# Tuning a minibinder against holo-[acyl-carrier-protein] synthase

A tryptophan, with its broad aromatic ring, marks this largely helical site on holo-[acyl-carrier-protein] synthase from a Bacillota bacterium. Here a 65-residue minibinder is mutated against that site. All structures are computed, and every verdict on binding is a prediction drawn from the modelled interface, not a measurement.

Target sequence: MIAGIGVDIVEIKRIGKVLDKHGDRFLDRFLTAAEQTYWRQWGARLETLAGYWAAKEAVAKALGTGFTGFGFSDIAIKHNRLGRPTVELTGGAATLAAQIGVSCVWLSISHSAVNAVAMAIGEVRTS

Starting binder: MDEEVEEMAEFLRENPEDRPELGKILGRAFFPGARFDEETGTLYLDEYYRLILDPDEDVQAERLQ

Computed backbone of the complex, before any changes:
């Protein structure tokens, strides 16, 4: 059963302007240490960073509250064996997901030369 | 005035063409729980501060009570 859907689109150059101004202060506010390591390992590409931003926004929307009671670092974007993005919820995001019965969050990320877009689906599973 | 809030206002003043979208990114990143009111162009950072991003005016940082 689908409990929620979130979509977000962000212009890559705007993420770039914020990164240029704030550097590591910006990264530390929205990426986990593991995400920063992965991002740098794969070339520190701006479109990928914008994709992470859009993904976390989309997940927050799919949970139905936006970033109420948790922050960007409570939503971690990981990659499975096939290289597909997956979502790990911690802290306040995990607490909210449990409260609303969301057991799984599905994620897809795409980008063009200009925009990054992400879609997230919160799923309620009978276990 | 909070130094981080004024720094944000100055950055937004320097980038007038992207103000609403840059403001949303900065607010979301640096002020958990920030929200943007599309009808008024107002970015509420926390219980103490808001930024008025009216396209016809310079950026105004205001302390709430």
């Amino acid at each position: 059963m689908i409990a929620g859907i979130g979509v977000d689109i962000v212009e890559i150059k705007r993420i770039g302007k914020v990164l240029d101004k704030h550097g590591d202060r910006f990264l530390d506010r929205f990426l986990t240490a593991a995400e920063q390591t992965y991002w740098r390992q794969w070339g520190a590409r701006l479109e990928t960073l914008a994709g992470y931003w859009a993904a976390k926004e989309a997940v927050a929307k799919a949970l139905g509250t936006g970033f109420t009671g948790f922050g960007f670092s409570d939503i971690a974007i990981k990659h499975n064996r096939l290289g597909r993005p997956t979502v790990e919820l911690t802290g306040g995001a995990a607490t909210l997901a449990a409260q609303i019965g969301v057991s799984c969050v599905w994620l897809s990320i795409s980008h063009s030369a200009v925009n990054a877009v992400a879609m997230a689906i919160g799923e309620v599973r009978t276990s | 005035m909070d130094e981080e809030v004024e720094e944000m206002a100055e950055f937004l003043r320097e980038n007038p063409e992207d103000r609403p979208e840059l403001g949303k990114i900065l607010g979301r990143a640096f002020f958990p729980g920030a929200r943007f009111d599309e009808e008024t162009g107002t970015l509420y950072l926390d219980e103490y501060y808001r930024l008025i991003l009216d396209p016809d005016e310079d950026v105004q940082a205001e302390r709430l009570q």

In the binder's helix 2, Leu22, Ile25, Leu26, Ala29 and Phe30 cover a target surface that includes Arg14, Val18, His22, Phe26 and Trp53, while binder Arg28 pairs with target Glu57. Helix 1 adds Phe11, against target Lys17 and Lys21, and the acidic Glu4 and Glu7, which meet target arginines. Each round mutates the best binder so far, called the template, and is judged against it.

## Round 1: L22A/L26A/F30L

What happens when three hydrophobic side chains on helix 2 shrink?

Result: Predicted affinity is far lower. In the template, Leu22 lies against target Arg14 and Lys17, Leu26 against target Val18 and His22, and Phe30 against target His22, Arg25, Phe26 and Arg29. The variant cannot be placed reliably, probably because so much packing surface is gone.

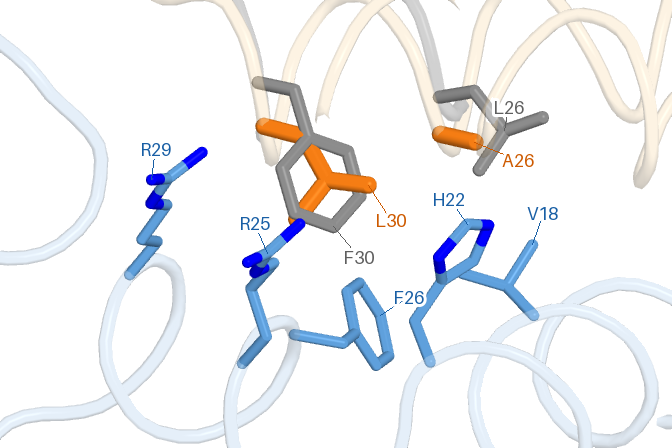
F30L and L26A beside target Val18, His22, Phe26 and Arg29, with old side chains gray, new ones orange and target residues blue. These views use one predicted model apiece and draw its polar contacts as dashes; the discussion ignores those that don't recur across predictions.

## Round 2: L22Y/L26F

How do aromatic rings fare in place of two helix 2 leucines?

Result: Computed binding goes down. No trustworthy arrangement emerges to show what replaces the leucine contacts with target Arg14, Lys17, Val18 and His22. One or both rigid rings may fit poorly.

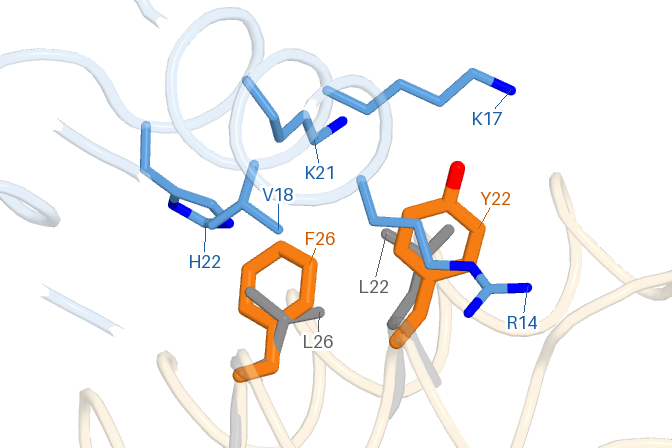
L22Y and L26F with target Arg14, Lys17, Val18 and His22.

## Round 3: L26Y/D46N/A61L

What follows from a tyrosine on helix 2 and mutations in strands 2 and 4?

Result: The set is predicted to boost binding and becomes the template. Leu26 touched target Val18 and His22; Tyr26 rests on His22 and hydrogen-bonds to it, as suits a partner both aromatic and polar. Binder Phe11 picks up target Val18, while binder Ile25 loses target Val18 and Phe26. Neither strand position holds a contact, so tyrosine is a plausible contributor, though it is not tested alone.

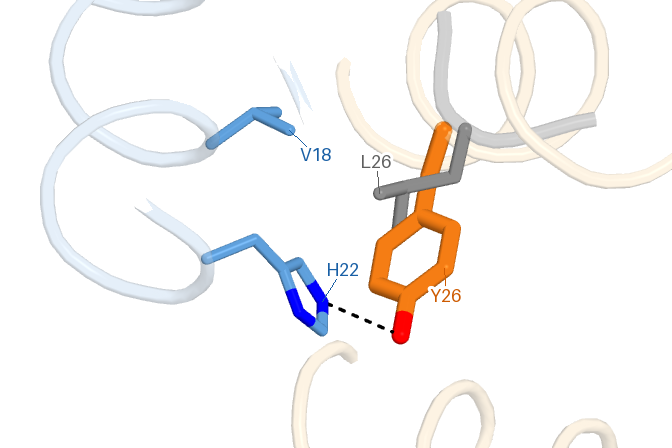
L26Y with target Val18 and His22.

## Round 4: R28K/R35K/Q60K

What is the effect of placing lysines in helix 2 and strands 1 and 4?

Result: Predicted affinity is higher, and all three are carried forward. Like the arginine, Lys28 forms a salt bridge with target Glu57 and lies against Trp53 and Phe72. It trades contact with target Phe67 for packing against Glu57, and binder Ile25 regains target Phe26. The shorter cation may sit more snugly, but the strand lysines, despite making no lasting contact, could also matter.

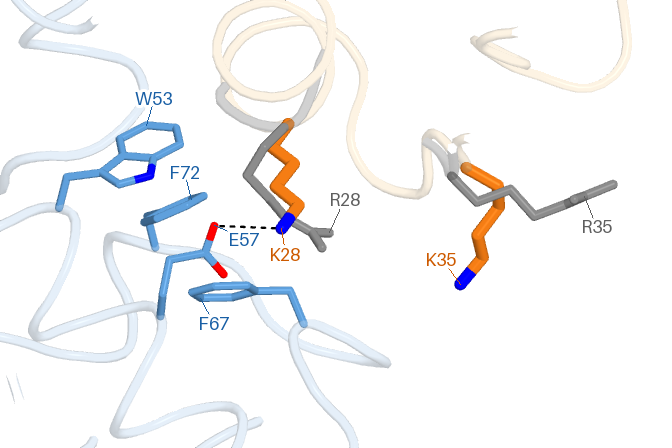
R28K and R35K with target Trp53, Glu57, Phe67 and Phe72.

## Round 5: F11W/N15R/A29V

How does the binder respond to larger residues in both helices and the loop between them?

Result: This is a predicted loss. Trp11 keeps the phenylalanine's partners, target Lys17, Val18 and Lys21, and Arg15 finds no stable partner. Val29 adds target Arg29 to alanine's contacts with target Phe26 and Trp53. However, binder Glu4 and Glu7 lose their salt bridges to target Arg29 and Arg25, suggesting that added bulk shifts helix 1.

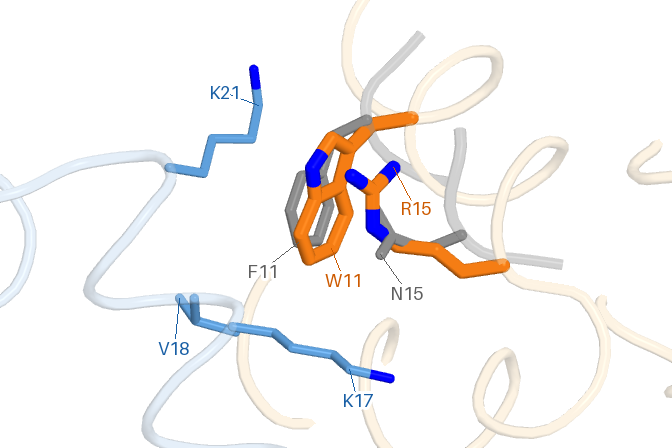
F11W and N15R with target Lys17, Val18 and Lys21.

## Round 6: E4Y/F11W/I25Y

What do large aromatics across the two helices do?

Result: Computed binding drops sharply, and the binder's position becomes uncertain. Tyr4 lacks the charge that paired Glu4 with target Arg29. Ile25 nestled among target Arg14, Ile15, Phe26 and Trp53, where a tyrosine may be too long.

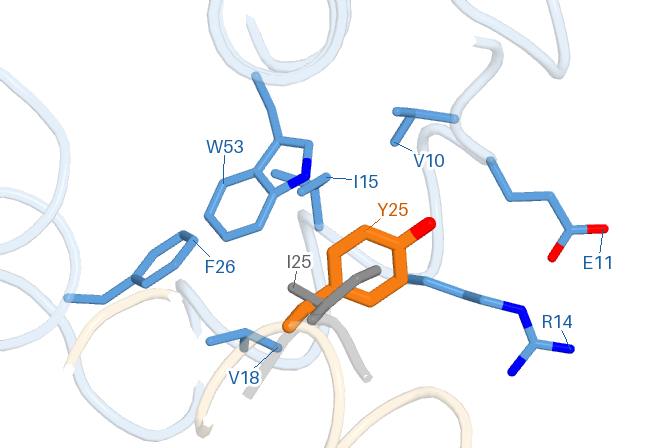
I25Y with target Arg14, Ile15, Val18, Phe26 and Trp53.

## Round 7: E4D/E7D/Y26L

What if the helix 1 acids shorten and position 26 returns to leucine?

Result: The combination is predicted to diminish binding. Both aspartates still form salt bridges, Asp4 with target Arg25 and Arg29 and Asp7 with Arg25, although position 7 no longer touches target His22. Leu26 recovers target Val18 but cannot hydrogen-bond to His22. A looser hold on that histidine would agree with round 3.

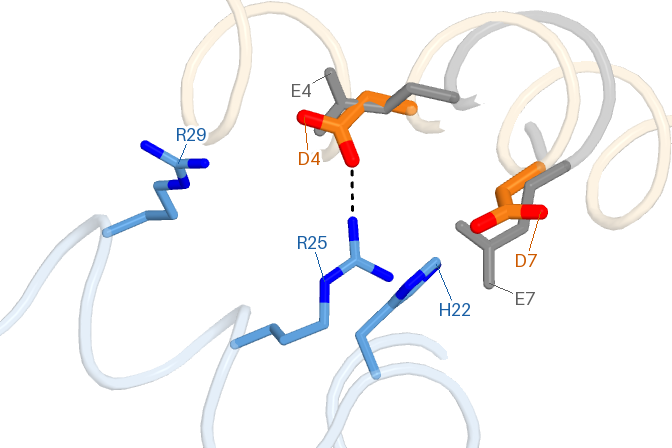
E4D and E7D with target His22, Arg25 and Arg29.

## Round 8: E3K/P20K/G41N

What comes of a lysine in each helix and an asparagine in strand 2?

Result: Computed binding goes up, making this the template. None of these positions engages the target steadily before or after, and binder Ile25 slips off target Phe26. The contacts do not explain the gain.

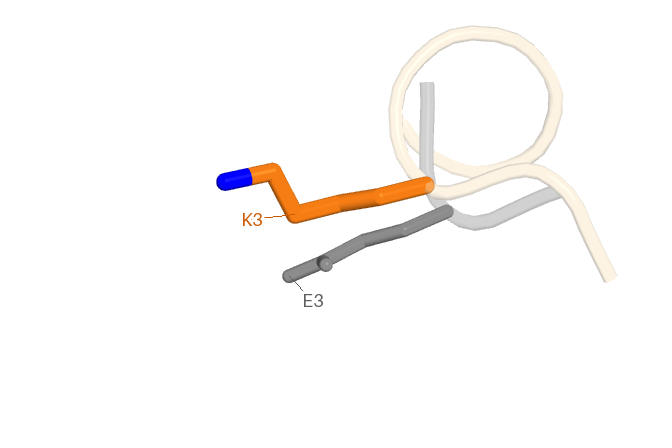
E3K, with no target residue near enough to draw.

## Round 9: F11V/A29I/F30L

How do branched aliphatic residues compare with two phenylalanines and an alanine in the helices?

Result: A large predicted loss follows, with no dependable model of the complex. The mutations remove the Phe11 ring from target Lys17, Val18 and Lys21, and the Phe30 ring from target His22, Arg25, Phe26 and Arg29. Isoleucine may also crowd the spot where Ala29 meets target Phe26 and Trp53.

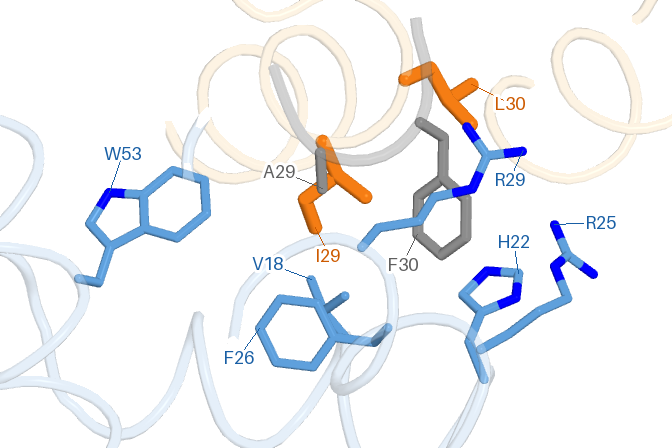
A29I and F30L with target His22, Phe26, Arg29 and Trp53.

## Round 10: E4V/L22F

What happens with valine on helix 1 and phenylalanine on helix 2?

Result: Predicted affinity is much lower. Glu4 paired with target Arg25 and Arg29, whereas uncharged Val4 only grazes Arg25. Phe22 keeps leucine's contacts with target Arg14 and Lys17, yet binder Phe30 comes away from target His22, Arg25 and Phe26. Either the lost charge or the added bulk could be tilting the binder.

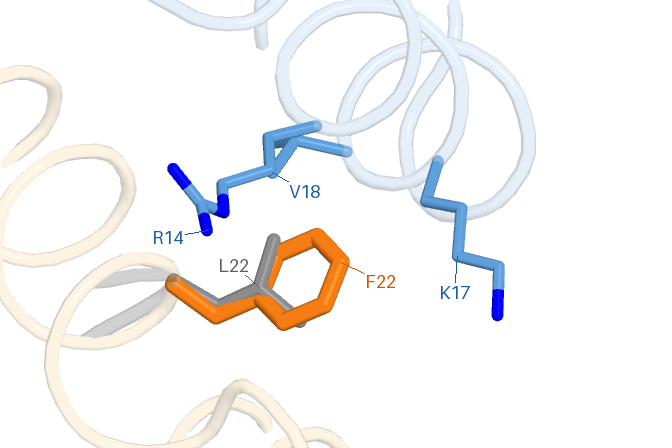
L22F with target Arg14, Lys17 and Val18.

## Round 11: E17M/E21L/K28E

What if two acids turn hydrophobic and a helix 2 charge is reversed?

Result: Together they are predicted to diminish binding greatly. Loop position 17 remains without a regular partner, and Leu21 leans on target Arg14 as the glutamate did. Glu28 still reaches target Trp53, but it puts a negative charge beside target Glu57, where lysine made a salt bridge. That repulsion is the likeliest cause.

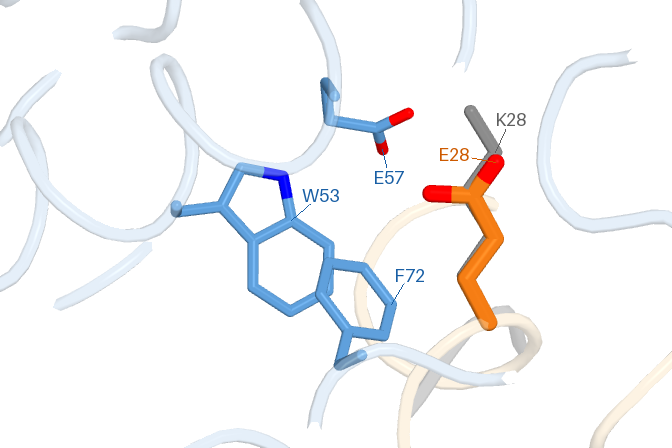
K28E with target Trp53, Glu57 and Phe72.

## Round 12: E7D/L22F/F30G

How does a shorter helix 1 acid fare alongside one ring added and another removed on helix 2?

Result: Computed binding falls steeply, and no convincing placement is found. Glycine has no side chain to replace Phe30 against target His22, Arg25, Phe26 and Arg29, and it tends to destabilize helices. The other mutations, facing target Arg25 at position 7 and target Arg14 and Lys17 at position 22, may add to the cost.

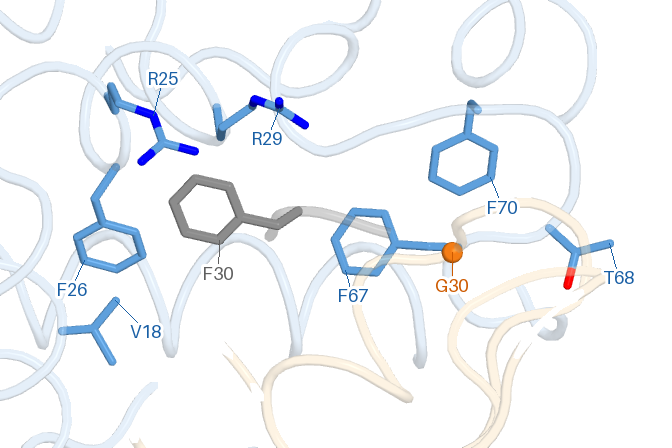
F30G laid onto the earlier design's pose, with target Arg25, Phe26, Arg29 and Phe67.

## Round 13: Y26E/K28H/A29V

What is the effect of three closely spaced mutations on helix 2?

Result: The predicted loss is large, and the new contacts are uncertain. Glu26 gives up the tyrosine ring that lay on target His22. Histidine, shorter than lysine and mostly neutral, is probably a poorer partner for target Glu57, while Val29 adds bulk by target Phe26 and Trp53.

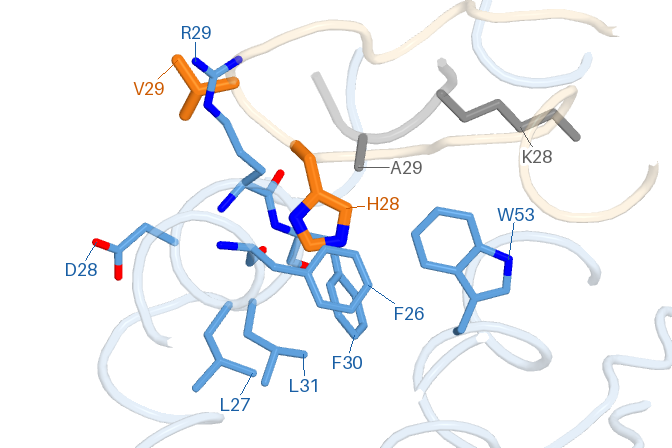
K28H and A29V overlaid on the earlier design's pose, with target Phe26, Arg29 and Trp53.

## Round 14: A9V/P55E

What do a valine in helix 1 and a glutamate in a loop bring?

Result: They bring a predicted gain, and both join the template. Neither position has a persistent target contact in either form, so the interface offers no direct explanation.

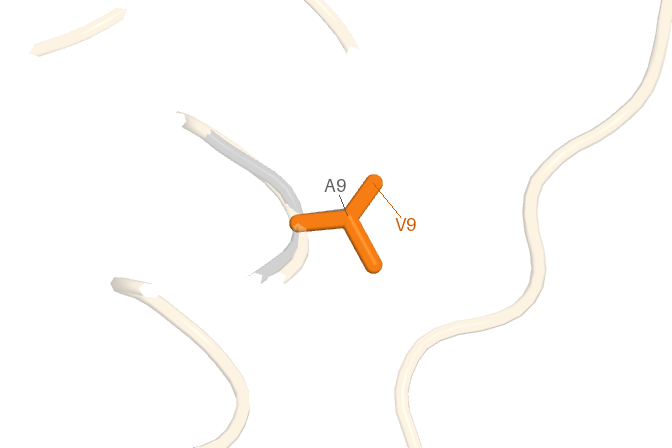
A9V, with no target residue within drawing range.

## Round 15: K28L/F30Y/K35Y

What follows when two lysines lose their charge and a helix 2 ring gains a hydroxyl?

Result: Predicted affinity ends up far lower. Leu28 retains target Trp53 and Phe72 but loses the salt bridge to Glu57, suggesting that packing alone is insufficient here. Tyr30 hydrogen-bonds to the backbone of target Phe26, but gives up contact with target Arg25 and the backbone hydrogen bond to target Arg29. On strand 1, position 35 loses only a glancing touch on target Thr68.

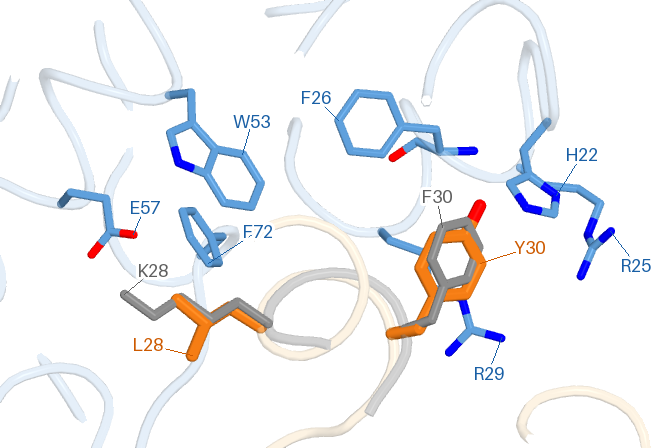
F30Y and K28L with target Arg25, Phe26, Arg29, Trp53 and Glu57.

## Round 16: D18L/Y26I/A29E

What if an acid leaves a loop while helix 2 takes on isoleucine and glutamate?

Result: Computed binding goes down markedly, leaving no reliable bound structure. Leu18 cannot keep aspartate's salt bridge to target Arg14, nor Ile26 tyrosine's hydrogen bond to target His22. Glu29 would press a charge against target Phe26 and Trp53, probably a costly place to shed water.

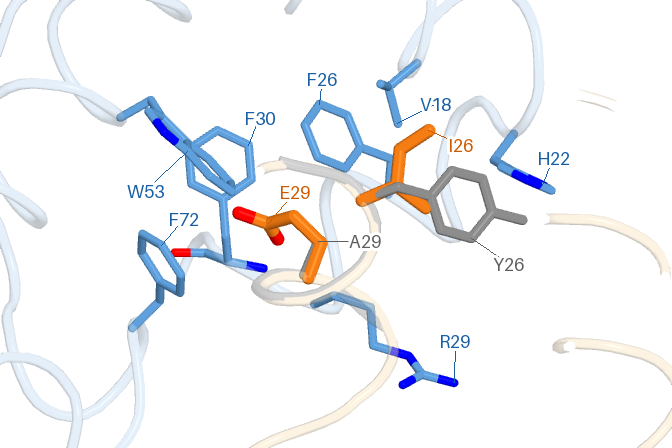
A29E and Y26I set on the earlier design's pose, with target His22, Phe26 and Trp53.

## Round 17: F11K/E14D/E21L

How do lysine and aspartate on helix 1 combine with leucine on helix 2?

Result: They are predicted to diminish binding severely, and the docking is unresolved. Lys11 would bring positive charge to where phenylalanine lay against target Lys17, Val18 and Lys21. Asp14 may be too short to preserve the salt bridge with target Lys21, and Leu21 removes an acid beside target Arg14.

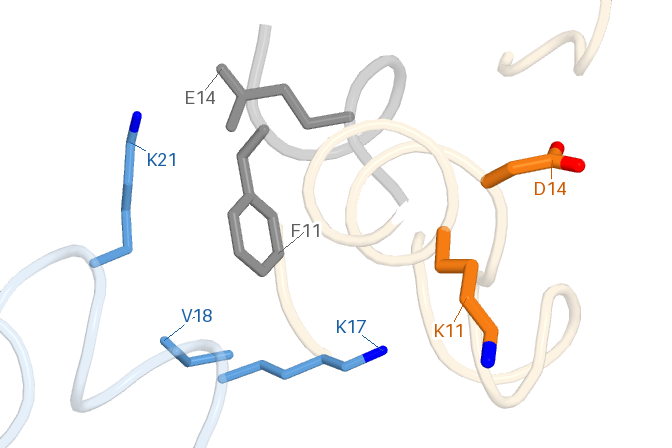
F11K and E14D laid onto the earlier design's pose, with target Lys17, Val18 and Lys21.

## Round 18: E10W/L22W/F30T

What comes of a tryptophan in each helix plus threonine at position 30?

Result: Predicted affinity is much lower, with no clear placement on the target. Glu10 only brushed target Lys21, so the other sites seem more important. Trp22 may overfill leucine's place by target Arg14 and Lys17, and small, polar Thr30 is unlikely to span target His22, Arg25, Phe26 and Arg29.

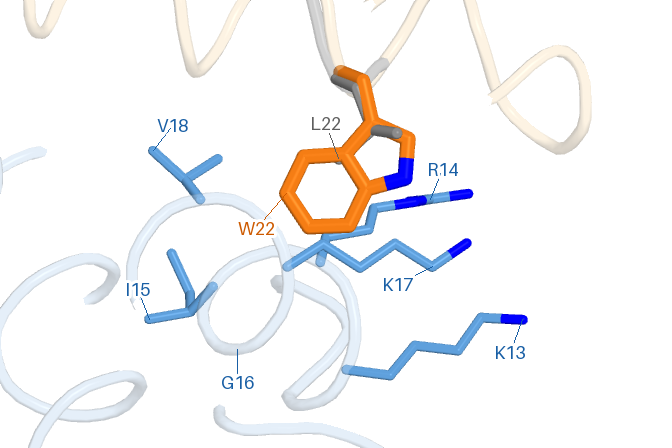
L22W overlaid on the earlier design's pose, with target Arg14, Lys17 and Val18.

## Round 19: E4Y/E21D/F30L

What happens when helix 1 gains a tyrosine and two helix 2 residues get smaller?

Result: The outcome is a large predicted loss. Tyr4 merely skims target Arg29, with which Glu4 formed a salt bridge. Leu30 keeps the packing and backbone hydrogen bond to that arginine but loses target His22, Arg25 and Phe26. Asp21 adds a salt bridge to its contact with target Arg14, apparently too little to compensate.

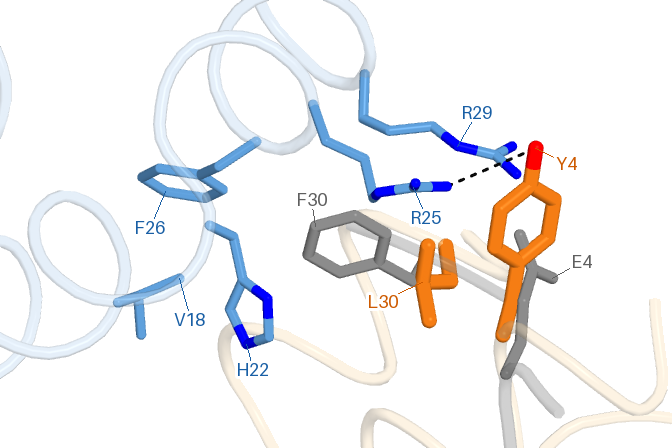
F30L and E4Y with target His22, Arg25, Phe26 and Arg29.

## The final design

The template from round 14 is the best overall, with predicted affinity far higher than at the start. It carries E3K/A9V/P20K/L26Y/R28K/R35K/G41N/D46N/P55E/Q60K/A61L.

Final binder: MDKEVEEMVEFLRENPEDRKELGKIYGKAFFPGAKFDEETNTLYLNEYYRLILDEDEDVKLERLQ

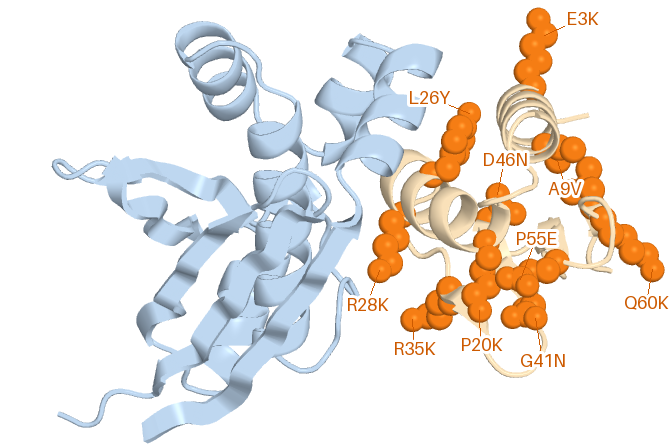
The final complex, with the target pale blue, the binder pale orange and side chains that differ from the start as orange spheres.

## What this target wants

The predictions favor a closely fitted helix 2, although mutations always come in groups, so each position's preference is an inference. Binder Phe30 covers target His22, Arg25, Phe26 and Arg29, and every set that replaces it brings a large predicted loss. Position 28 favors a long, positive side chain such as lysine, able to lie along target Trp53 and pair with Glu57. Position 26 favors tyrosine, offering a ring and a hydrogen bond to target His22. Binder Leu22, Ile25 and Ala29 appear best left aliphatic and no larger.

Around this core, the models favor binder Phe11 against target Lys17, Val18 and Lys21, and acids at binder positions 4, 7, 14, 18 and 21 facing the target's arginines and lysines. They disfavor removing those acids, shrinking the phenylalanines, crowding helix 2, or placing negative charge beside target Glu57 or the aromatic patch. Some predicted gains arise entirely away from the interface, so those positions are worth exploring while the core is kept intact.